# Design review: an antibody Fv against a Vibrio DUF4174 protein

The binder covers a surface of short helices and loops on a DUF4174 domain-containing protein from Vibrio. A tryptophan and a pair of glutamates lie beside a hydrophobic patch, with loops from elsewhere in the chain forming the rim.

Target sequence: MLGRLLAIAGIVACSHTALAYPAYEHSHSLPHRSVILFAPDQDTKVKEFMNSVLINNCQIDERDIVVMVIAENGYTMPSWLKEEFNLEAVKKIYEIPKGKHTGILIGKDGKEKHRWSGTTDWAFLANFIDQMPMRQQEMQRQSSRCSI

Starting Fv: VH: EVQLLESGGGLVQPGGSLRLSCAASGFTFEDYSMSWVRQAPGKGLEWVSSIYSFDGNTYYADSVKGRFTISRDNSKNTLYLQMNSLRAEDTAVYYCARAQGERPYMLGYMDVWGQGTTVTVSS VL: QAVLTQPASLSASPGASASLTCTLRSGLNVGDYAIYWYQQKPGSPPQYLLRYTDESFKQQGSGVPSRFSGSKDASANAGILLISGLQSEDEADYYCMIRRDGGTVFGGGTKLTVL

Backbone model:
Amino acid sequence: MLGRLLAIAGIVACSHTALAYPAYEHSHSLPHRSVILFAPDQDTKVKEFMNSVLINNCQIDERDIVVMVIAENGYTMPSWLKEEFNLEAVKKIYEIPKGKHTGILIGKDGKEKHRWSGTTDWAFLANFIDQMPMRQQEMQRQSSRCSI
Amino acid sequence: EVQLLESGGGLVQPGGSLRLSCAASGFTFEDYSMSWVRQAPGKGLEWVSSIYSFDGNTYYADSVKGRFTISRDNSKNTLYLQMNSLRAEDTAVYYCARAQGERPYMLGYMDVWGQGTTVTVSS
Amino acid sequence: QAVLTQPASLSASPGASASLTCTLRSGLNVGDYAIYWYQQKPGSPPQYLLRYTDESFKQQGSGVPSRFSGSKDASANAGILLISGLQSEDEADYYCMIRRDGGTVFGGGTKLTVL
Repeated sequence: MLGRLLAIAGIVACSHTALAYPAYEHSHSLPHRSVILFAPDQDTKVKEFMNSVLINNCQIDERDIVVMVIAENGYTMPSWLKEEFNLEAVKKIYEIPKGKHTGILIGKDGKEKHRWSGTTDWAFLANFIDQMPMRQQEMQRQSSRCSI
Repeated sequence: EVQLLESGGGLVQPGGSLRLSCAASGFTFEDYSMSWVRQAPGKGLEWVSSIYSFDGNTYYADSVKGRFTISRDNSKNTLYLQMNSLRAEDTAVYYCARAQGERPYMLGYMDVWGQGTTVTVSS
Repeated sequence: QAVLTQPASLSASPGASASLTCTLRSGLNVGDYAIYWYQQKPGSPPQYLLRYTDESFKQQGSGVPSRFSGSKDASANAGILLISGLQSEDEADYYCMIRRDGGTVFGGGTKLTVL
């Protein structure tokens, strides 16, 4: 049941690991992984992050990653996040420090898998995801479409 | 088995007060946000109030602000709606509903509903 | 003006498709909202059907047949519930819903008749 997308769009285009999910997860495992950038505002680092998403689009899509931005000033990407999510709850659950840029990776099981404070390293994230058992099963079923 | 059972409905005169209860069972009550939704005879659904599990914040429809109070007692697995200054237009079936999201920070949808309790406000 | 507007009624034949609309008022953009759908049969509480936000963020309710699906029509500023292969048990009232400002807004409902 339990981070998006834009994929189009939406472009644009879960934890405390163990405690994020009630025993009554109505929906199945989330169909996607999530990368969320938390930021103080829609600043140069957010713009660089968004540009890096465009550059790494194939690697992101191949791994079913939904990308999101949540800024303290109320900016979100995608724009529907602020009505669907209790953003203050999200920041509290993940212990997001105020005034800083924090990236998190959430797996298809809805658990936080990795966290960083600097520039998002998509090559590292792709390799990190590729070591997960569910991802290895996916790769056995489908060849990479990302090439030169 | 997840169950919600409303009680406390009845006939009341305009200006009166009534307290609705919703007994929850079959799930960890404190982990879920809860809502009251009403339906006047022959009319559509109207959201009344919600209380969120994560932060305890409460929200009200404009039609009931200042008159109704939502609360919960997690030790008794019970949701409440205190209704004051009742008006004829408050006449409805009142449903208790559990909110379900894919994650605790999602507001989600109402996945389990009670059978409803009827409130009639008539002089 | 109501936040969400639905036609009061709609009729369709068994085996056909019905397209139920949920139009957001002027000043709101359907792209900014997840559109939730509920079914209600006489004498029963509502039952959740599905949510449509976009193709990458959508969810079918437990036990809800795949012939129920959601979409959006951006030019009409509307959410859409499509019911294909209509059956007599699909005769019901259908409500759209959005989350807004921490609260919840329902549409007025559409009565679907299957003739």

All structures and binding changes here are computed, and none is confirmed by measurement. Binder residues carry H: or L: for the heavy or light chain, while target residues have no prefix. Numbering is sequential along each chain and follows no antibody scheme. The baseline is the best design so far, initially the starting Fv.

## 1. L:D101G

Grafting L:D101G onto the baseline leaves its predicted grip about the same. In CDR-L3, L:Asp101 makes a backbone hydrogen bond to Glu83 while placing like charges close together. Glycine keeps the bond and removes the charge, but the pose shifts and H:Phe54 loses Lys92 and Ile93. These effects may cancel, and the baseline stays.

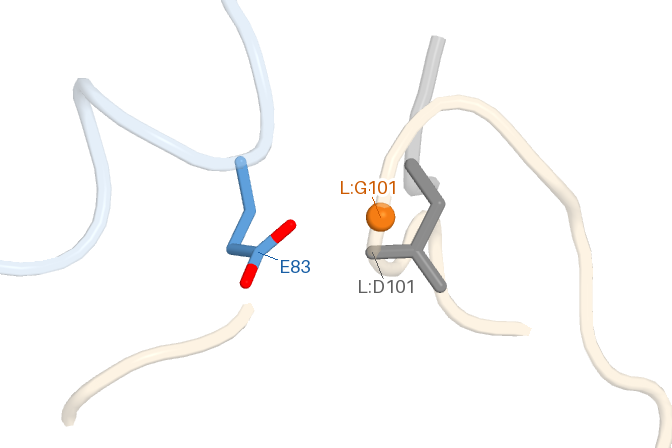
L:D101G beside target Glu83, with the old side chain in gray, the new in orange and target residues in blue. Dashes in these pictures mark polar contacts in a single prediction; a bond that most other predictions lack is treated as absent in the text.

## 2. H:F54E

Here is the call for H:F54E: predicted binding is essentially flat. H:Phe54 in CDR-H2 rests against Ala89, Lys92 and Ile93, whereas glutamate only grazes Asn86 and Ala89 in a shifted pose. The ring's packing therefore seems dispensable, but the change is not kept.

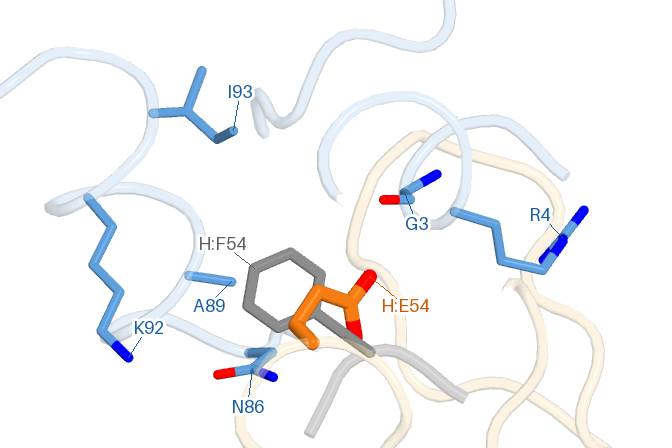
H:F54E with target Asn86, Ala89, Lys92 and Ile93.

## 3. H:E102R

Bottom line on H:E102R: much poorer predicted binding. H:Glu102 in CDR-H3 lies against Ser27. The arginine variant cannot be placed reliably, so its contacts offer no explanation. Reversing the charge next to H:Arg103 may unsettle the loop, and glutamate stays.

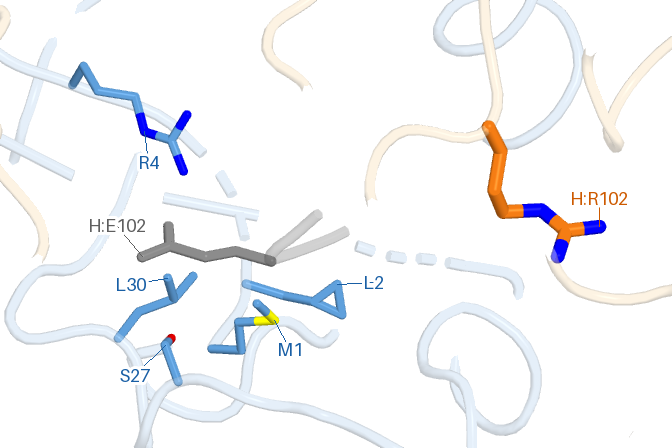
H:E102R laid onto the earlier pose, near target Arg4, Ser27 and Leu30.

## 4. H:Q100N

Our calculations indicate that H:Q100N strongly favors complex formation. Neither amide holds a steady target contact from this CDR-H3 position. The pose shifts, and L:Ser56 gains a backbone hydrogen bond to His32. The benefit is probably indirect, perhaps because the shorter side chain suits the loop's shape. This design becomes the baseline.

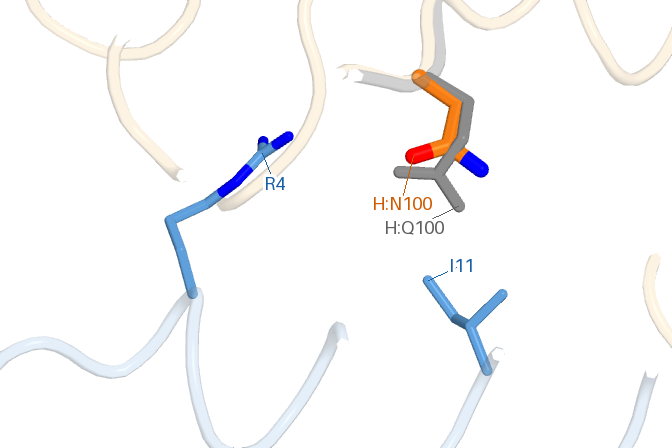
H:Q100N near target Arg4 and Ile11, with the old binder laid onto the new pose.

## 5. L:T53F

Variant L:T53F behaves as a severely compromised binder in the model. L:Thr53 in CDR-L2 sits against Trp80, and phenylalanine touches both Trp80 and Ile8. However, the pose moves, separating H:Tyr105 from Tyr94, L:Ala34 from Glu84 and L:Ser56 from His32. The ring appears too bulky for this spot and is dropped.

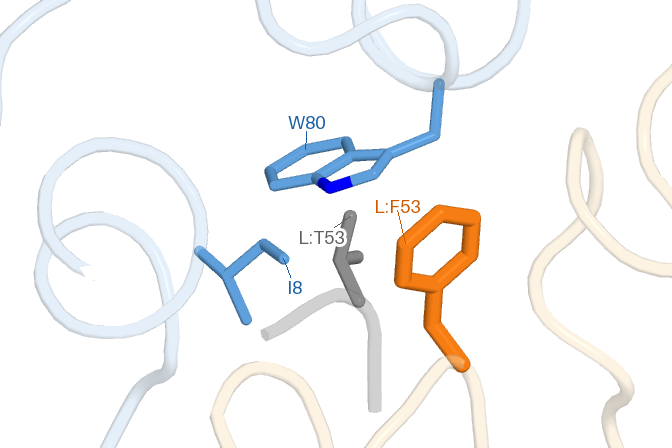
L:T53F with target Ile8 and Trp80.

## 6. L:Y36F

Grafting L:Y36F onto the baseline is predicted to loosen its grip greatly. L:Tyr36 in CDR-L1 lies against Glu84 and hydrogen-bonds to it, while the variant yields no dependable pose. Because only the hydroxyl is removed, its bond to the glutamate is the likely missing support. Tyrosine stays.

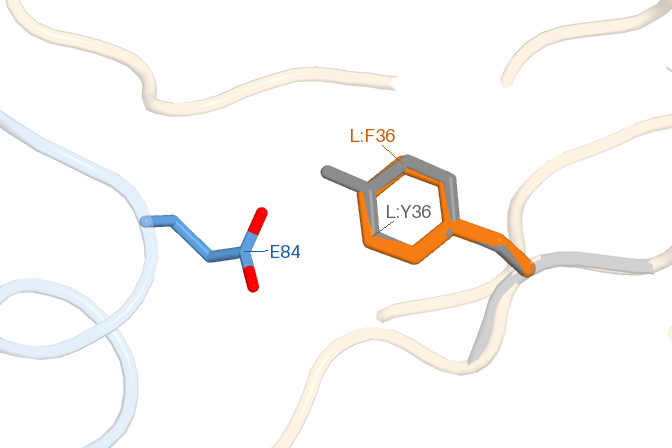
L:Y36F laid onto the earlier pose, beside target Glu84.

## 7. L:F57L

The call for L:F57L: computed binding is sharply down. L:Phe57 in CDR-L2 nestles against Trp80 and Phe85. Leucine keeps Trp80 but trades Phe85 for His32 and Val66, and the shifted pose loses the bond from L:Ser56 to His32. Hydrophobicity alone seems insufficient among these aromatic neighbors, and the change is set aside.

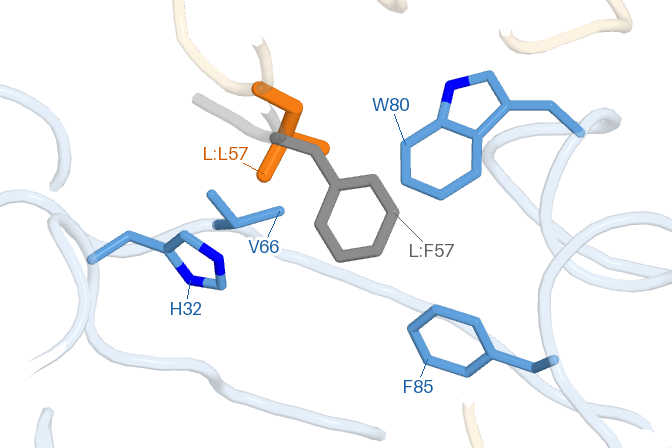
L:F57L with target His32, Val66, Trp80 and Phe85.

## 8. L:F57Q

Bottom line on L:F57Q: far poorer modelled binding. Glutamine meets Val66 and Trp80 in a shifted pose and, like leucine, misses Phe85. With both a polar and an aliphatic replacement falling short, the flat aromatic ring is probably what matters. Phenylalanine stays.

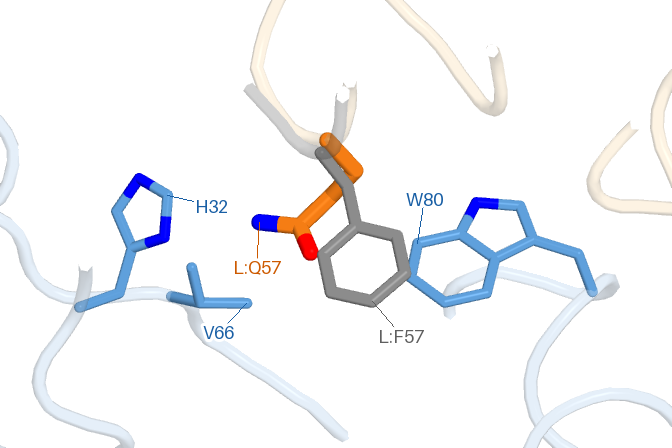
L:F57Q near target His32, Val66 and Trp80, with the old binder laid onto the new pose.

## 9. L:A34N

Our calculations indicate that L:A34N strongly disfavors complex formation. L:Ala34 in CDR-L1 touches Glu84. Asparagine keeps that contact, hydrogen-bonds to Glu84 and reaches Trp80, but does so in a different pose. The baseline arrangement may lack room for the larger side chain, so alanine is retained.

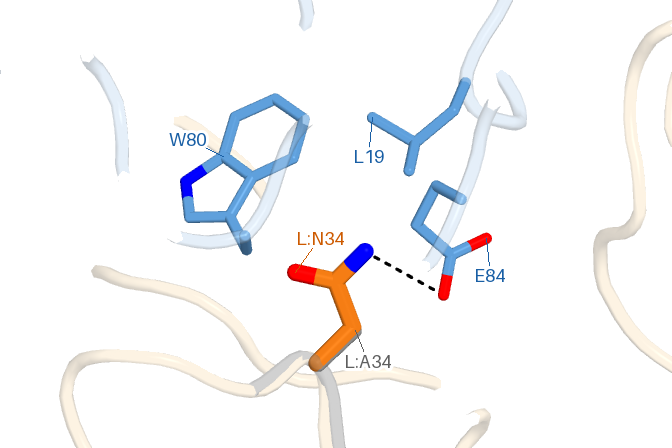
L:A34N near target Leu19, Trp80 and Glu84, with the old binder laid onto the new pose.

## 10. H:E102S

Variant H:E102S is predicted to be a weaker binder. In this baseline H:Glu102 has no steady target contact, and serine makes none either. As the pose shifts, H:Arg103 gains Leu19 and L:Gln59 gains His26, but H:Tyr105 trades Phe85 and Tyr94 for Tyr21, and L:Ser56 loses His32. Together with the arginine result, this suggests that glutamate helps position CDR-H3. It stays.

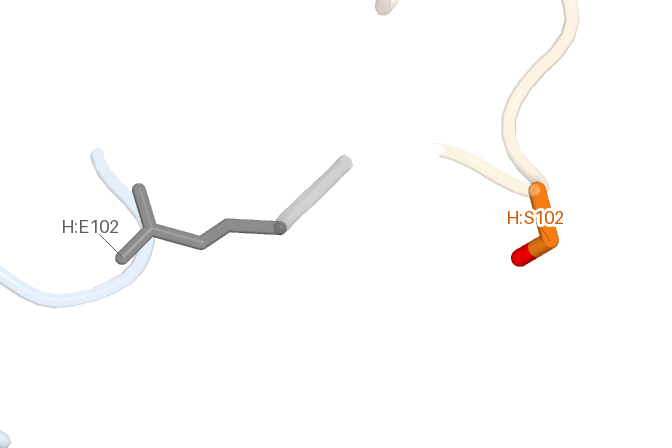
H:E102S with the old binder laid onto the new pose and no target residue close enough to draw.

## 11. L:T53A

Grafting L:T53A onto the baseline improves its predicted grip. Alanine rests on Trp80 just as threonine does. The pose adjusts so that H:Arg103 hydrogen-bonds to the His28 backbone, H:Pro104 meets Ala23 and L:Ser56 meets Val66. The bond from L:Ser56 to His32 disappears, so it is apparently not essential.

Read alongside the phenylalanine result, this suggests that less bulk beside Trp80 lets the Fv seat better. The change is carried forward.

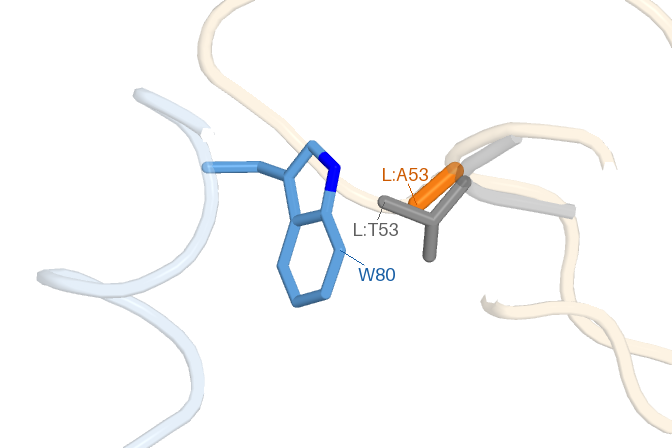
L:T53A beside target Trp80, with the old binder laid onto the new pose.

## 12. H:R103S

Here is the call for H:R103S: predicted binding is down. H:Arg103 in CDR-H3 hydrogen-bonds to the backbones of His28 and Lys108 and lies against Leu30 and Gly110. Serine merely brushes Leu19, Ala20 and Tyr21. In the shifted pose H:Phe54 gains Asn86, but it and H:Pro104 lose Ile93, and H:Glu102 loses Leu30. Serine presumably cannot bridge the target's loops as arginine does, and the baseline stands.

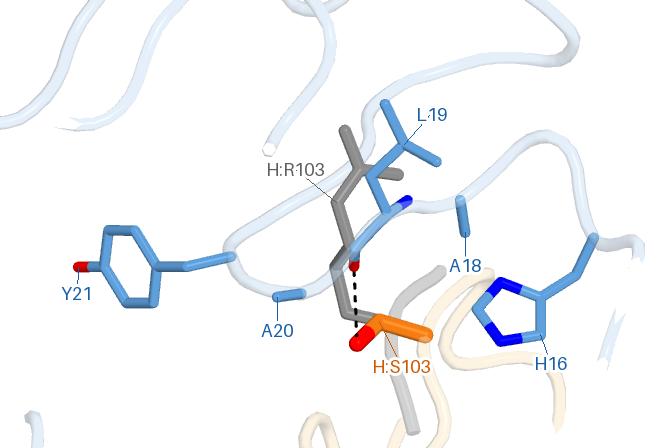
H:R103S near target Leu19, Ala20 and Tyr21, with the old binder laid onto the new pose.

## 13. H:A99L

Bottom line on H:A99L: improved predicted binding. Neither alanine nor leucine steadily touches the target from the base of CDR-H3. Elsewhere, L:Arg99 gains a salt bridge with Glu84, and H:Pro104 exchanges Ala23 for Tyr21. Leucine may fill space within the Fv and so brace the binding loops. This design becomes the baseline.

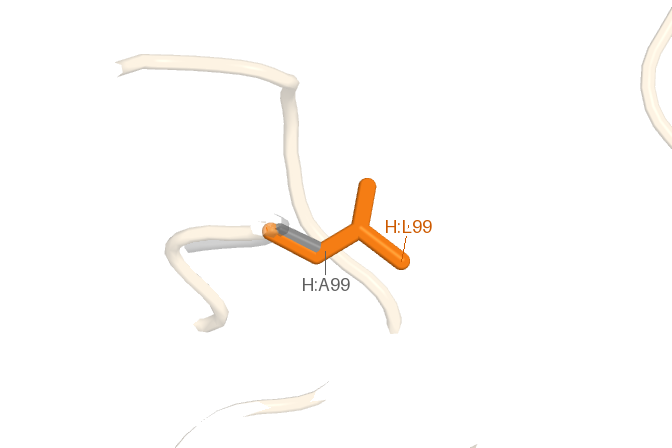
H:A99L with the old binder laid onto the new pose and no target residue close enough to draw.

## 14. H:R103K

Our calculations indicate that H:R103K disfavors complex formation. Lysine keeps the positive charge but loses the bonds to the His28 and Lys108 backbones, only skimming Tyr24 and Gly110 as the pose moves. As with serine, the likely deficit is arginine's guanidinium group, which donates hydrogen bonds across a broad, flat edge. Arginine stays.

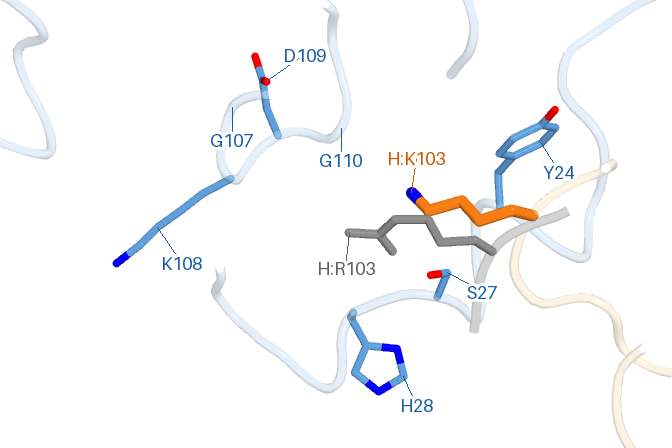
H:R103K with target Tyr24, His28, Lys108 and Gly110.

## 15. H:L107K

Variant H:L107K behaves in the model as roughly equivalent to the baseline. H:Leu107 in CDR-H3 leans on Glu84, and their backbones share a hydrogen bond. Lysine preserves both interactions and adds a bond to the Glu83 backbone, while H:Tyr32 engages His26 and L:Arg99 settles against Glu83. The contacts do not explain why these additions bring no gain, and leucine stays.

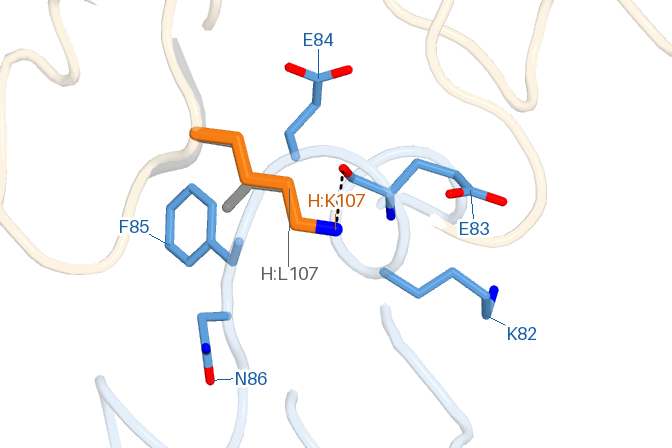
H:L107K with target Glu83, Glu84 and Phe85.

## The resulting design

The best design is H:Q100N + L:T53A + H:A99L, from design 13. It is predicted to bind far better than the starting Fv, and its interface is modelled with confidence.

Final Fv: VH: EVQLLESGGGLVQPGGSLRLSCAASGFTFEDYSMSWVRQAPGKGLEWVSSIYSFDGNTYYADSVKGRFTISRDNSKNTLYLQMNSLRAEDTAVYYCARLNGERPYMLGYMDVWGQGTTVTVSS VL: QAVLTQPASLSASPGASASLTCTLRSGLNVGDYAIYWYQQKPGSPPQYLLRYADESFKQQGSGVPSRFSGSKDASANAGILLISGLQSEDEADYYCMIRRDGGTVFGGGTKLTVL

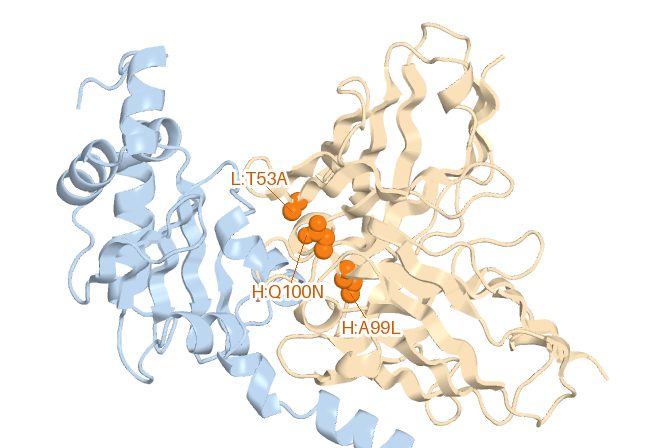
The whole complex, with the target in pale blue, the binder in pale orange and the side chains of H:Q100N + L:T53A + H:A99L as orange spheres.

## What this target wants

The predictions favor a binder built around Glu84 and Trp80. Glu84 is best served by a hydroxyl-bearing L:Tyr36 and a small L:Ala34, with further contacts from L:Arg99 and the H:Leu107 backbone. Beside Trp80, they favor a small L:Ala53 and an aromatic L:Phe57.

In CDR-H3, they favor H:Arg103 bridging the His28 and Lys108 backbones. H:Tyr105 covers the hydrophobic patch from Phe85 to Tyr94, although no design tests it directly. H:Leu99, H:Asn100 and H:Glu102 are also preferred, probably for shaping the loop. H:Phe54, H:Leu107 and L:Asp101 each tolerate the replacement tried.

The predictions argue against adding bulk at L:Ala34 or L:Ala53, removing the L:Tyr36 hydroxyl or the L:Phe57 ring, giving up the acid at H:Glu102, and replacing H:Arg103, even with lysine.